Interviewer: The target is the ribonuclease VapC from Hyphomicrobiales, and the site is a mostly helical surface mixing charged and hydrophobic side chains.

Its sequence: MTVRCFVDTNVLIHLHDRSEAQKRALTKHSLRSIRRNGELVVSPQVVSEFYALAAERFPYTPRETVRDFLRDLLPACRSEGMGELLATAWRLEDRYRLSPWDCLMAAAAVCADCRLLVTEALPDGSEVDRTRVVNPFLTDIETVFAGLKERG

The starting 68-residue minibinder: MSKKKSSEEKEYIKELKDDLSFLYDMPKEFLNEFESSGSSNEEYIEHLKKHLKKIEAALKELDEIEEN

Predicted complex (target, then binder):
Amino acid sequence: MTVRCFVDTNVLIHLHDRSEAQKRALTKHSLRSIRRNGELVVSPQVVSEFYALAAERFPYTPRETVRDFLRDLLPACRSEGMGELLATAWRLEDRYRLSPWDCLMAAAAVCADCRLLVTEALPDGSEVDRTRVVNPFLTDIETVFAGLKERG
Amino acid sequence: MSKKKSSEEKEYIKELKDDLSFLYDMPKEFLNEFESSGSSNEEYIEHLKKHLKKIEAALKELDEIEEN
């Protein structure tokens, strides 16, 4: 069984932020681990947020470089009907008392059947439905994969 | 006299090569999956091939800089 790992914008953006060298290195490590041990998943919201944020924060990075990265990422992009996304998001908001943005992000991960949600926005180690939150700047995701293999 | 690259310059080049290698692996993986699955999305496959060639050229350029 391939472990699907949803990766949030606030993690992906560090790939381009040379001013945060440690977070950048940890992000590369985590993404390599996900590709080796599981499946990378993003959503249309992550893609669009990444493009807008990269353009704003890194204006000297050539626009085509960002576009090439996002084109490469498209096979990892999972989308669901807006109705199902919203129904799931509102249920998660009520059950877990998530903010509106956090419940939309979490719903995208849940709807895509992701076992892991890789983000800074939620508490590391928490669970949303069957999805475990991993903050890659607090927990080495390789150890999370190792624990999943032993259980299953 | 000609001065060799500083340790900071060598480390910077190493970081750039690691970045490019990281960027290379993902489209290469997807290209392999699409070709093995018989995907008919020829425009997207051509994008992956084009981007991989750009990354390869950049890595070759960095290798030449390291050798000189």
């Amino acid at each position: 069984m391939t472990v699907r790992c949803f990766v949030d914008t606030n993690v992906l953006i560090h790939l381009h932020d040379r001013s945060e060298a440690q977070k950048r290195a940890l992000t590369k490590h985590s993404l390599r681990s996900i590709r080796r041990n599981g499946e990378l998943v993003v959503s249309p919201q992550v893609v669009s947020e990444f493009y807008a944020l990269a353009a704003e924060r890194f204006p000297y990075t050539p626009r085509e470089t960002v576009r090439d990265f996002l084109r490469d990422l498209l096979p990892a992009c999972r989308s669901e009907g807006m109705g199902e996304l919203l129904a799931t998001a509102w249920r998660l908001e009520d059950r877990y008392r998530l903010s509106p943005w956090d419940c939309l992000m979490a719903a995208a991960a849940v709807c895509a059947d992701c076992r892991l949600l890789v983000t800074e926005a939620l508490p590391d180690g928490s669970e949303v439905d069957r999805t475990r939150v991993v903050n890659p700047f607090l927990t080495d995701i390789e150890t999370v994969f190792a624990g999943l293999k032993e259980r299953g | 006299m000609s001065k060799k690259k500083s340790s900071e310059e060598k480390e910077y080049i190493k970081e750039l090569k690691d970045d490019l290698s990281f960027l290379y692996d993902m489209p290469k993986e997807f290209l392999n999956e699409f070709e093995s699955s018989g995907s008919s999305n020829e425009e997207y496959i051509e994008h992956l091939k084009k981007h991989l060639k750009k990354i390869e050229a950049a890595l070759k350029e960095l290798d030449e800089i390291e050798e000189n």

How does the binder sit?

Designer: Every structure and binding effect here is computed, not measured. Binder helix 1 runs across the target's basic Arg18, Arg24, Lys28, Arg32 and Arg35 and hydrophobic Leu15, Leu31 and Phe69. Helix 2 faces target Asp68 and Asp72.

Interviewer: Each mutant is compared with the best binder so far, the template. What is the predicted consequence of Asp19Gln/Phe22Trp/Pro27His?

Designer: Greatly reduced binding. In the template, Asp19 forms salt bridges with target Arg18, Arg24 and Lys28, Phe22 rests against target Leu15, Lys28, Leu31 and Arg32, and Pro27 meets target Asp72. The mutant cannot be placed reliably, and no single swap can be blamed.

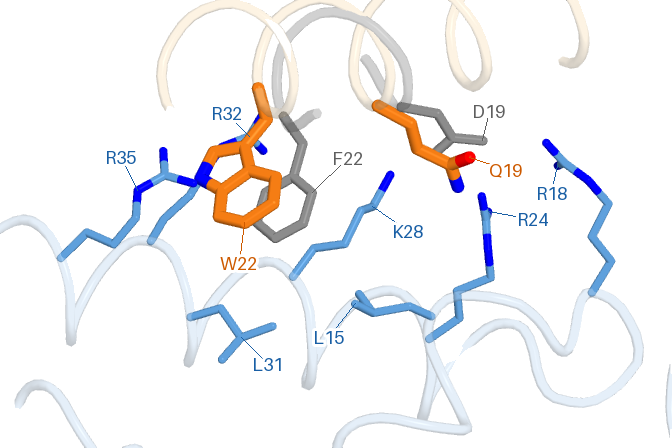
Phe22Trp and Asp19Gln overlaid on the template's pose, old side chains gray and new orange, with target residues including Leu15, Arg24 and Lys28 in blue. Each close-up shows one of several predicted models, with close polar atoms joined by dashes; the text goes by what most predictions agree on, which may be fewer bonds.

Interviewer: Would His51Tyr bind better or worse?

Designer: Far worse, by prediction. On helix 2, His51 touches target Asp68 and hydrogen-bonds to target Asp72. The longer tyrosine probably cannot keep that geometry, and no dependable pose emerges.

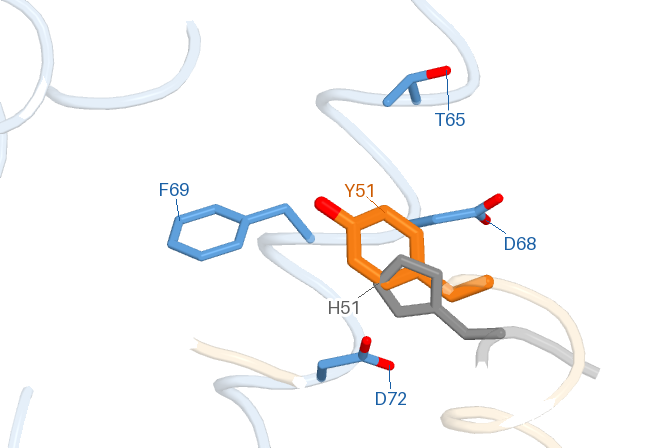
His51Tyr beside target Asp68, Phe69 and Asp72.

Interviewer: Weaker or stronger with Asp18Tyr?

Designer: Predicted weaker, with an uncertain placement. Asp18 on helix 1 pairs with target Lys28 and Arg32. Tyrosine removes the charge and adds a bulky ring, and this mutant cannot separate those effects.

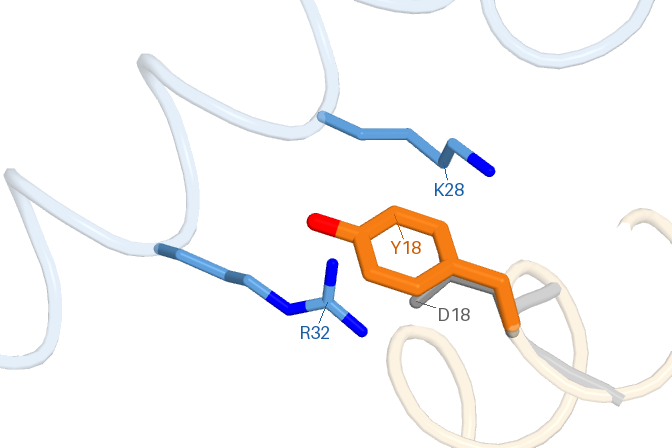
Asp18Tyr overlaid on the template's pose, with target Lys28 and Arg32.

Interviewer: Does Lys14Glu/Leu23Phe/Phe30Tyr leave affinity intact?

Designer: Predicted affinity actually rises, and this becomes the template. Phe23 keeps leucine's contact with target Phe69 and also reaches target Leu15. Tyr30 stays against target Pro75, position 14 has no lasting contact either way, and binder Tyr44 stops leaning on target Arg71. Fuller hydrophobic packing at 23 may help, but the swaps come together.

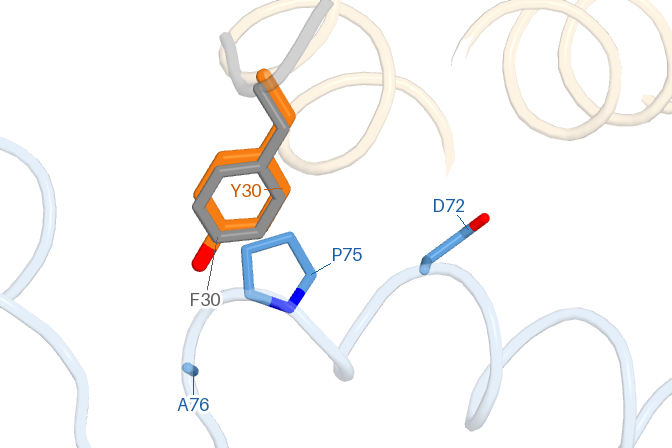
Phe30Tyr with target Asp72, Pro75 and Ala76.

Interviewer: Summarise what Pro27Ala does.

Designer: It enhances predicted binding and is carried forward. Alanine only grazes target Asp72, where proline sits snugly. Binder Tyr44 gains packing there, while Met26 loses it with target Asp72 and Leu73, and Tyr30 with target Pro75. Those contacts hardly explain the gain; removing proline may relieve strain in helix 1.

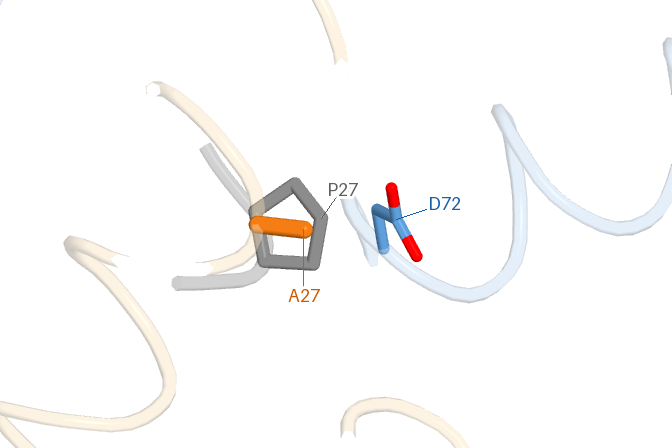
Pro27Ala beside target Asp72.

Interviewer: Is Asp25Thr better or worse than that template?

Designer: Neither; predicted binding is about the same, so the template stays. Asp25 only brushes target Arg35 and threonine has no stable partner, so little seems to be lost.

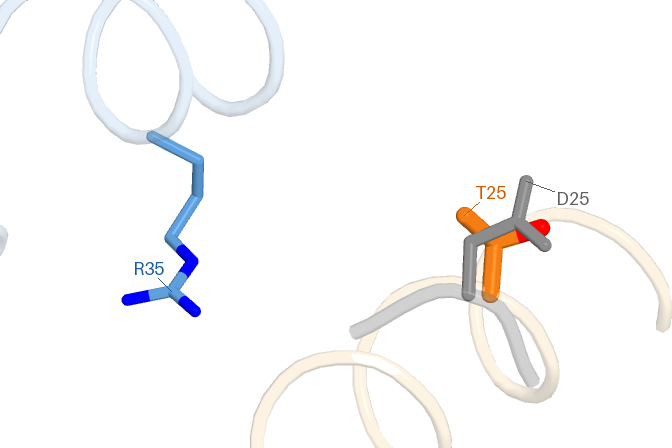
Asp25Thr near target Arg35.

Interviewer: Weaker or stronger with Lys5Leu?

Designer: Neither, as modelled, and it is not kept. Position 5 lies in a binder loop, where neither side chain holds a contact with the target.

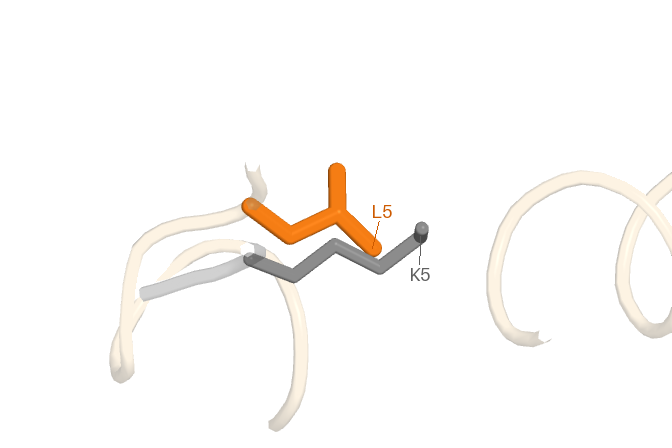
Lys5Leu, with no target residue near enough to draw.

Interviewer: Does affinity hold with Phe22Thr?

Designer: No, predicted affinity drops sharply, and the pose becomes unreliable. The Phe22 ring covers target Leu15 and Leu31 and lies along target Lys28 and Arg32. Threonine is probably too small and polar to fill that space.

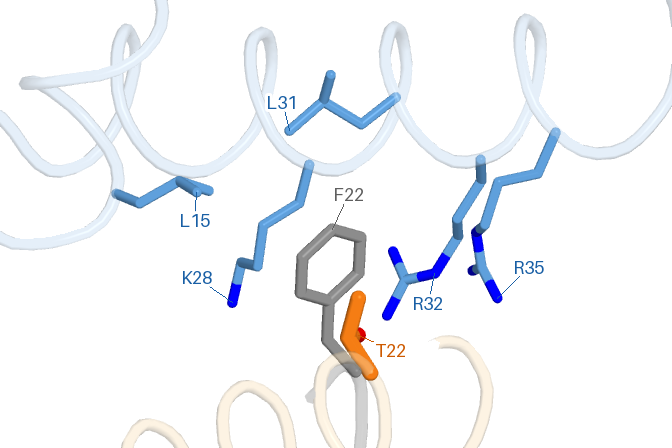
Phe22Thr overlaid on the template's pose, with target Leu15, Lys28, Leu31 and Arg32.

Interviewer: What is the consequence of Asp18Leu?

Designer: Essentially unaltered predicted binding, so Asp18 stays. Its salt bridges to target Lys28 and Arg32 give way to a glancing touch on Lys28. The charge thus looks dispensable, and tyrosine's trouble may be its shape, though the templates differ.

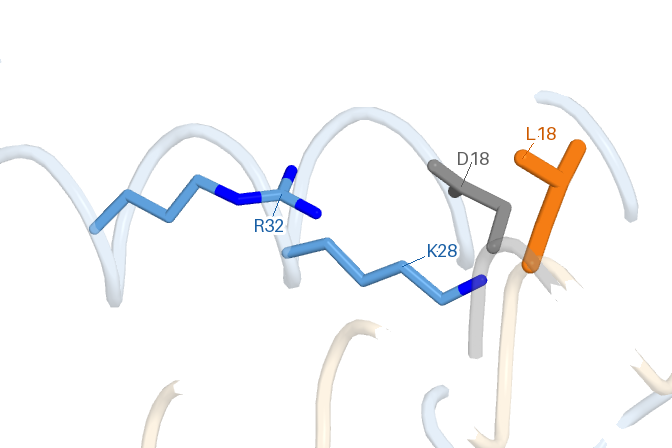
Asp18Leu with target Lys28 and Arg32.

Interviewer: Would Ala27Tyr/Glu29Trp/Tyr30Thr bind better or worse?

Designer: Much worse in the prediction, with no trustworthy pose. In the template, Ala27 skims target Asp72, Glu29 pairs with target Arg35, and Tyr30 lightly touches target Leu40, Asp72, Leu73 and Ala76. The new rings may crowd the interface, but no swap is isolated.

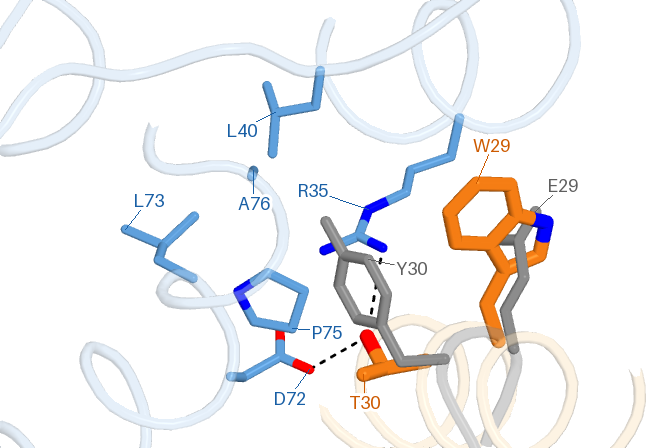
Tyr30Thr and Glu29Trp with target Arg35, Leu40, Leu73 and Pro75.

Interviewer: Phe22Asp: weaker or stronger?

Designer: Predicted far weaker, again without a settled pose. Aspartate would put a charge where the ring meets target Leu15 and Leu31. Even with target Lys28 and Arg32 nearby, this spot apparently needs hydrophobic bulk, which threonine also lacks.

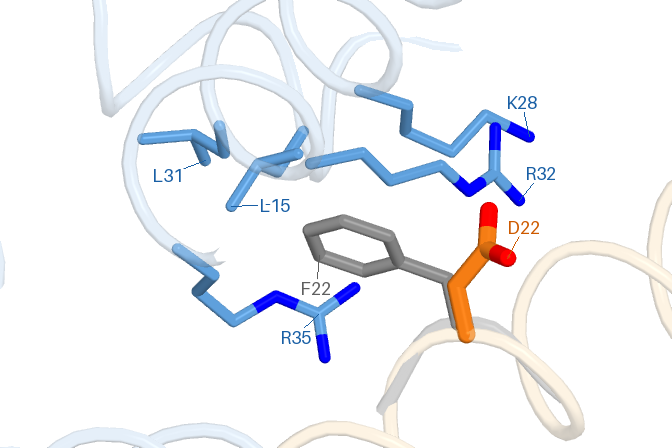
Phe22Asp overlaid on the template's pose, with target Leu15, Lys28, Leu31 and Arg32.

Interviewer: Does Glu29Ser leave affinity intact?

Designer: Computed affinity actually increases, making this the template. The salt bridge to target Arg35 is replaced by side-chain and backbone hydrogen bonds, with packing retained. Binder Asp25 gains a salt bridge to target Arg32 and Tyr30 settles against target Leu73, though Phe23 leaves target Leu15. The shorter side chain may let this end of helix 1 sit closer.

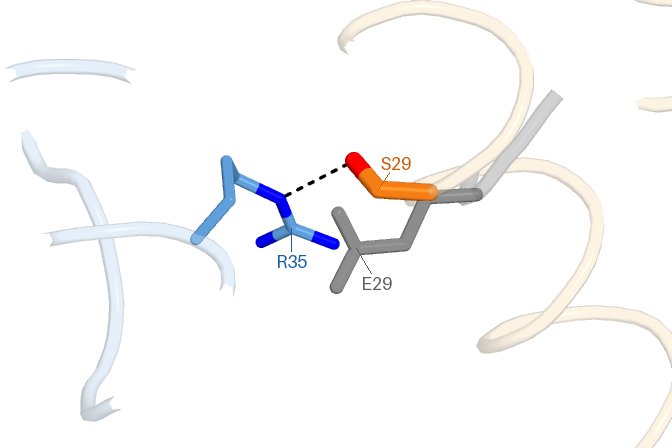
Glu29Ser beside target Arg35.

Interviewer: Summarise the effect of Leu16Ser/Met26Arg/Lys54Gln.

Designer: Sharply reduced predicted binding, and no clear placement. In the template, Leu16 grazes target Arg18, Met26 lies against target Leu31 and Arg35, and Lys54 pairs with target Asp68. Arginine facing a basic patch could hurt, as could the lost salt bridge, but their shares are unknown.

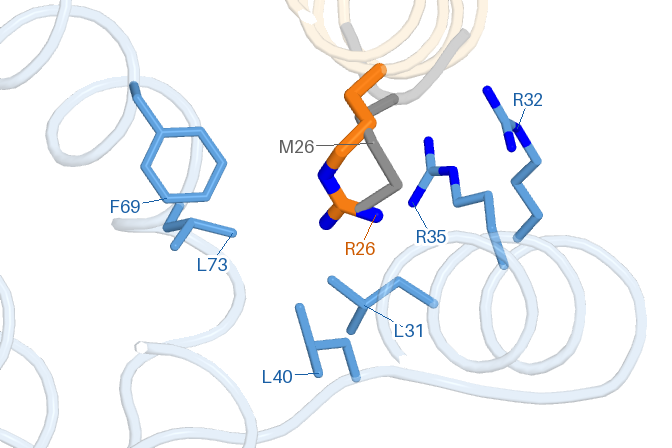
Met26Arg with target Leu31, Arg32, Arg35 and Leu73.

Interviewer: Would Glu15Met do better or worse?

Designer: About the same in the model, so it is not adopted. A salt bridge with target Arg18 becomes packing against target Arg18 and Arg24, and binder Asp19 loses its own bridge to Arg18. The new packing may offset the lost charge pairs.

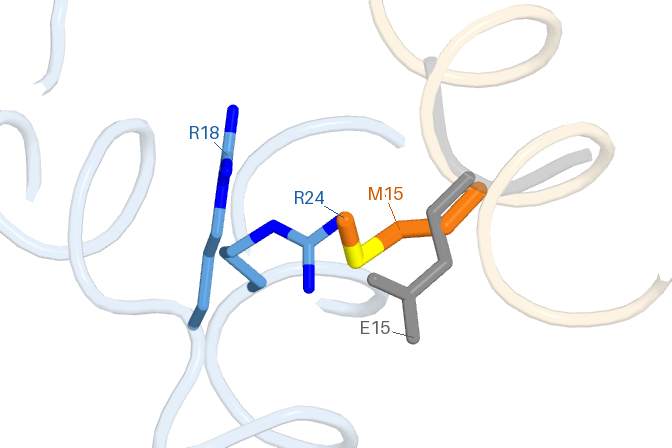
Glu15Met with target Arg18 and Arg24.

Interviewer: Weaker or stronger with Leu48Tyr?

Designer: Weaker, by prediction. On helix 2, tyrosine keeps leucine's contact with target Asp72 and adds a hydrogen bond to its backbone. However, binder Tyr44 loses both its packing there and its hydrogen bond to that backbone. The newcomer seems to displace a better-placed neighbour.

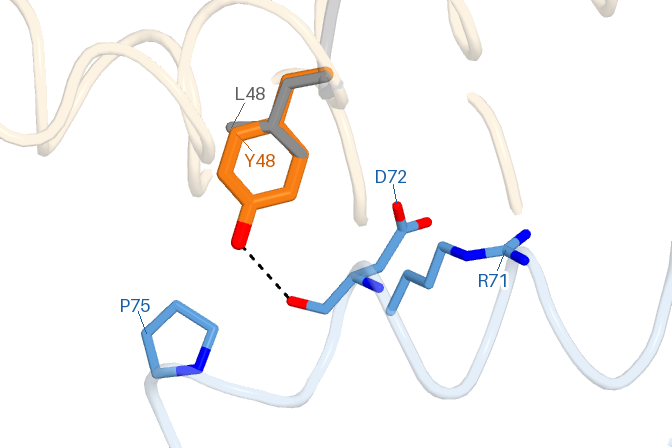
Leu48Tyr with target Arg71, Asp72 and Pro75.

Interviewer: Is affinity intact with Asp18Arg/Phe23Leu/Lys54Phe?

Designer: No, expected affinity falls steeply, and the pose is unresolved. In the template, Asp18 pairs with target Lys28, Phe23 touches target Phe69, and Lys54 pairs with target Asp68. Charge repulsion, thinner packing and lost salt bridges could each contribute.

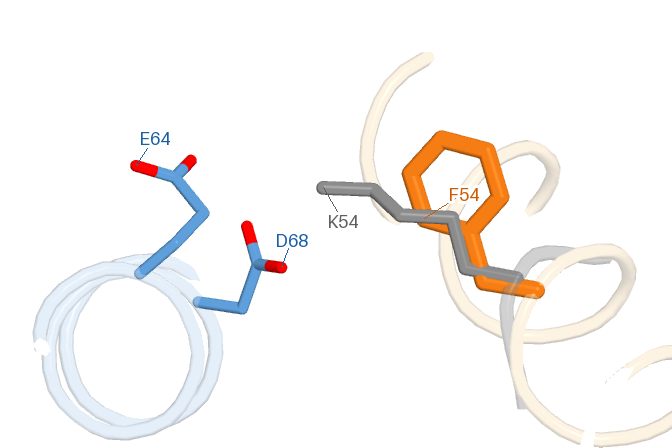
Lys54Phe overlaid on the template's pose, with target Glu64 and Asp68.

Interviewer: What does Ala27His do to binding?

Designer: It greatly reduces predicted binding, leaving no reliable pose. Alanine just reaches target Asp72, and histidine probably has too little room there. That fits the poor results of the combined mutants carrying histidine or tyrosine at 27.

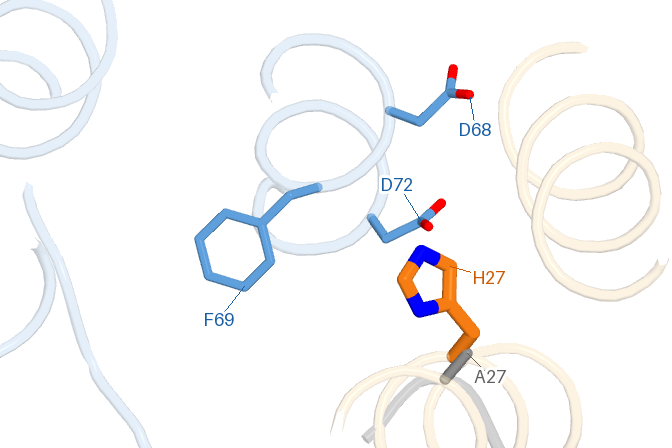
Ala27His with target Asp68, Phe69 and Asp72.

Interviewer: Which design comes out best overall?

Designer: The one carrying Lys14Glu/Leu23Phe/Pro27Ala/Glu29Ser/Phe30Tyr. It is predicted to bind far better than the start, with a confidently modelled interface.

Its sequence: MSKKKSSEEKEYIEELKDDLSFFYDMAKSYLNEFESSGSSNEEYIEHLKKHLKKIEAALKELDEIEEN

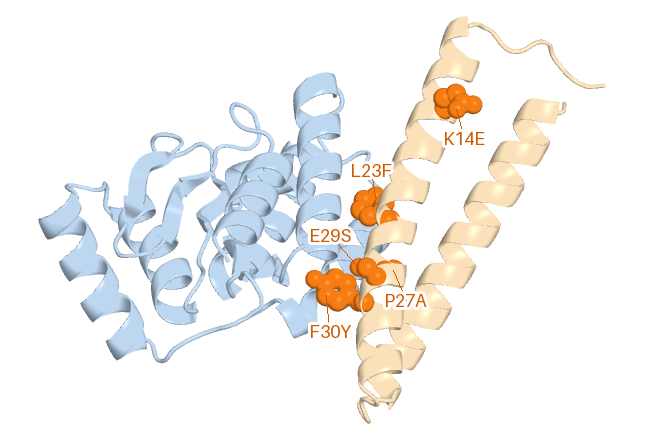
The final complex, target pale blue and binder pale orange, with side chains that differ from the start as orange spheres.

Interviewer: What does this target want from a binder?

Designer: On helix 1, the predictions favor phenylalanine at 22 over target Leu15 and Leu31, a small helix-friendly alanine at 27, and serine at 29 hydrogen-bonding to target Arg35. Binder Phe23, Met26 and Tyr30 extend the packing, and Asp19 meets the basic patch, though none is changed alone. The acids at 15 and 18 can each give way, to methionine and leucine respectively.

On helix 2, they favor Tyr44 and His51 hydrogen-bonding to target Asp72, with leucine alongside at 48 and probably Lys54 opposite target Asp68. They argue against small polar residues at 22, bulk or proline at 27, and tyrosine at 18, 48 or 51.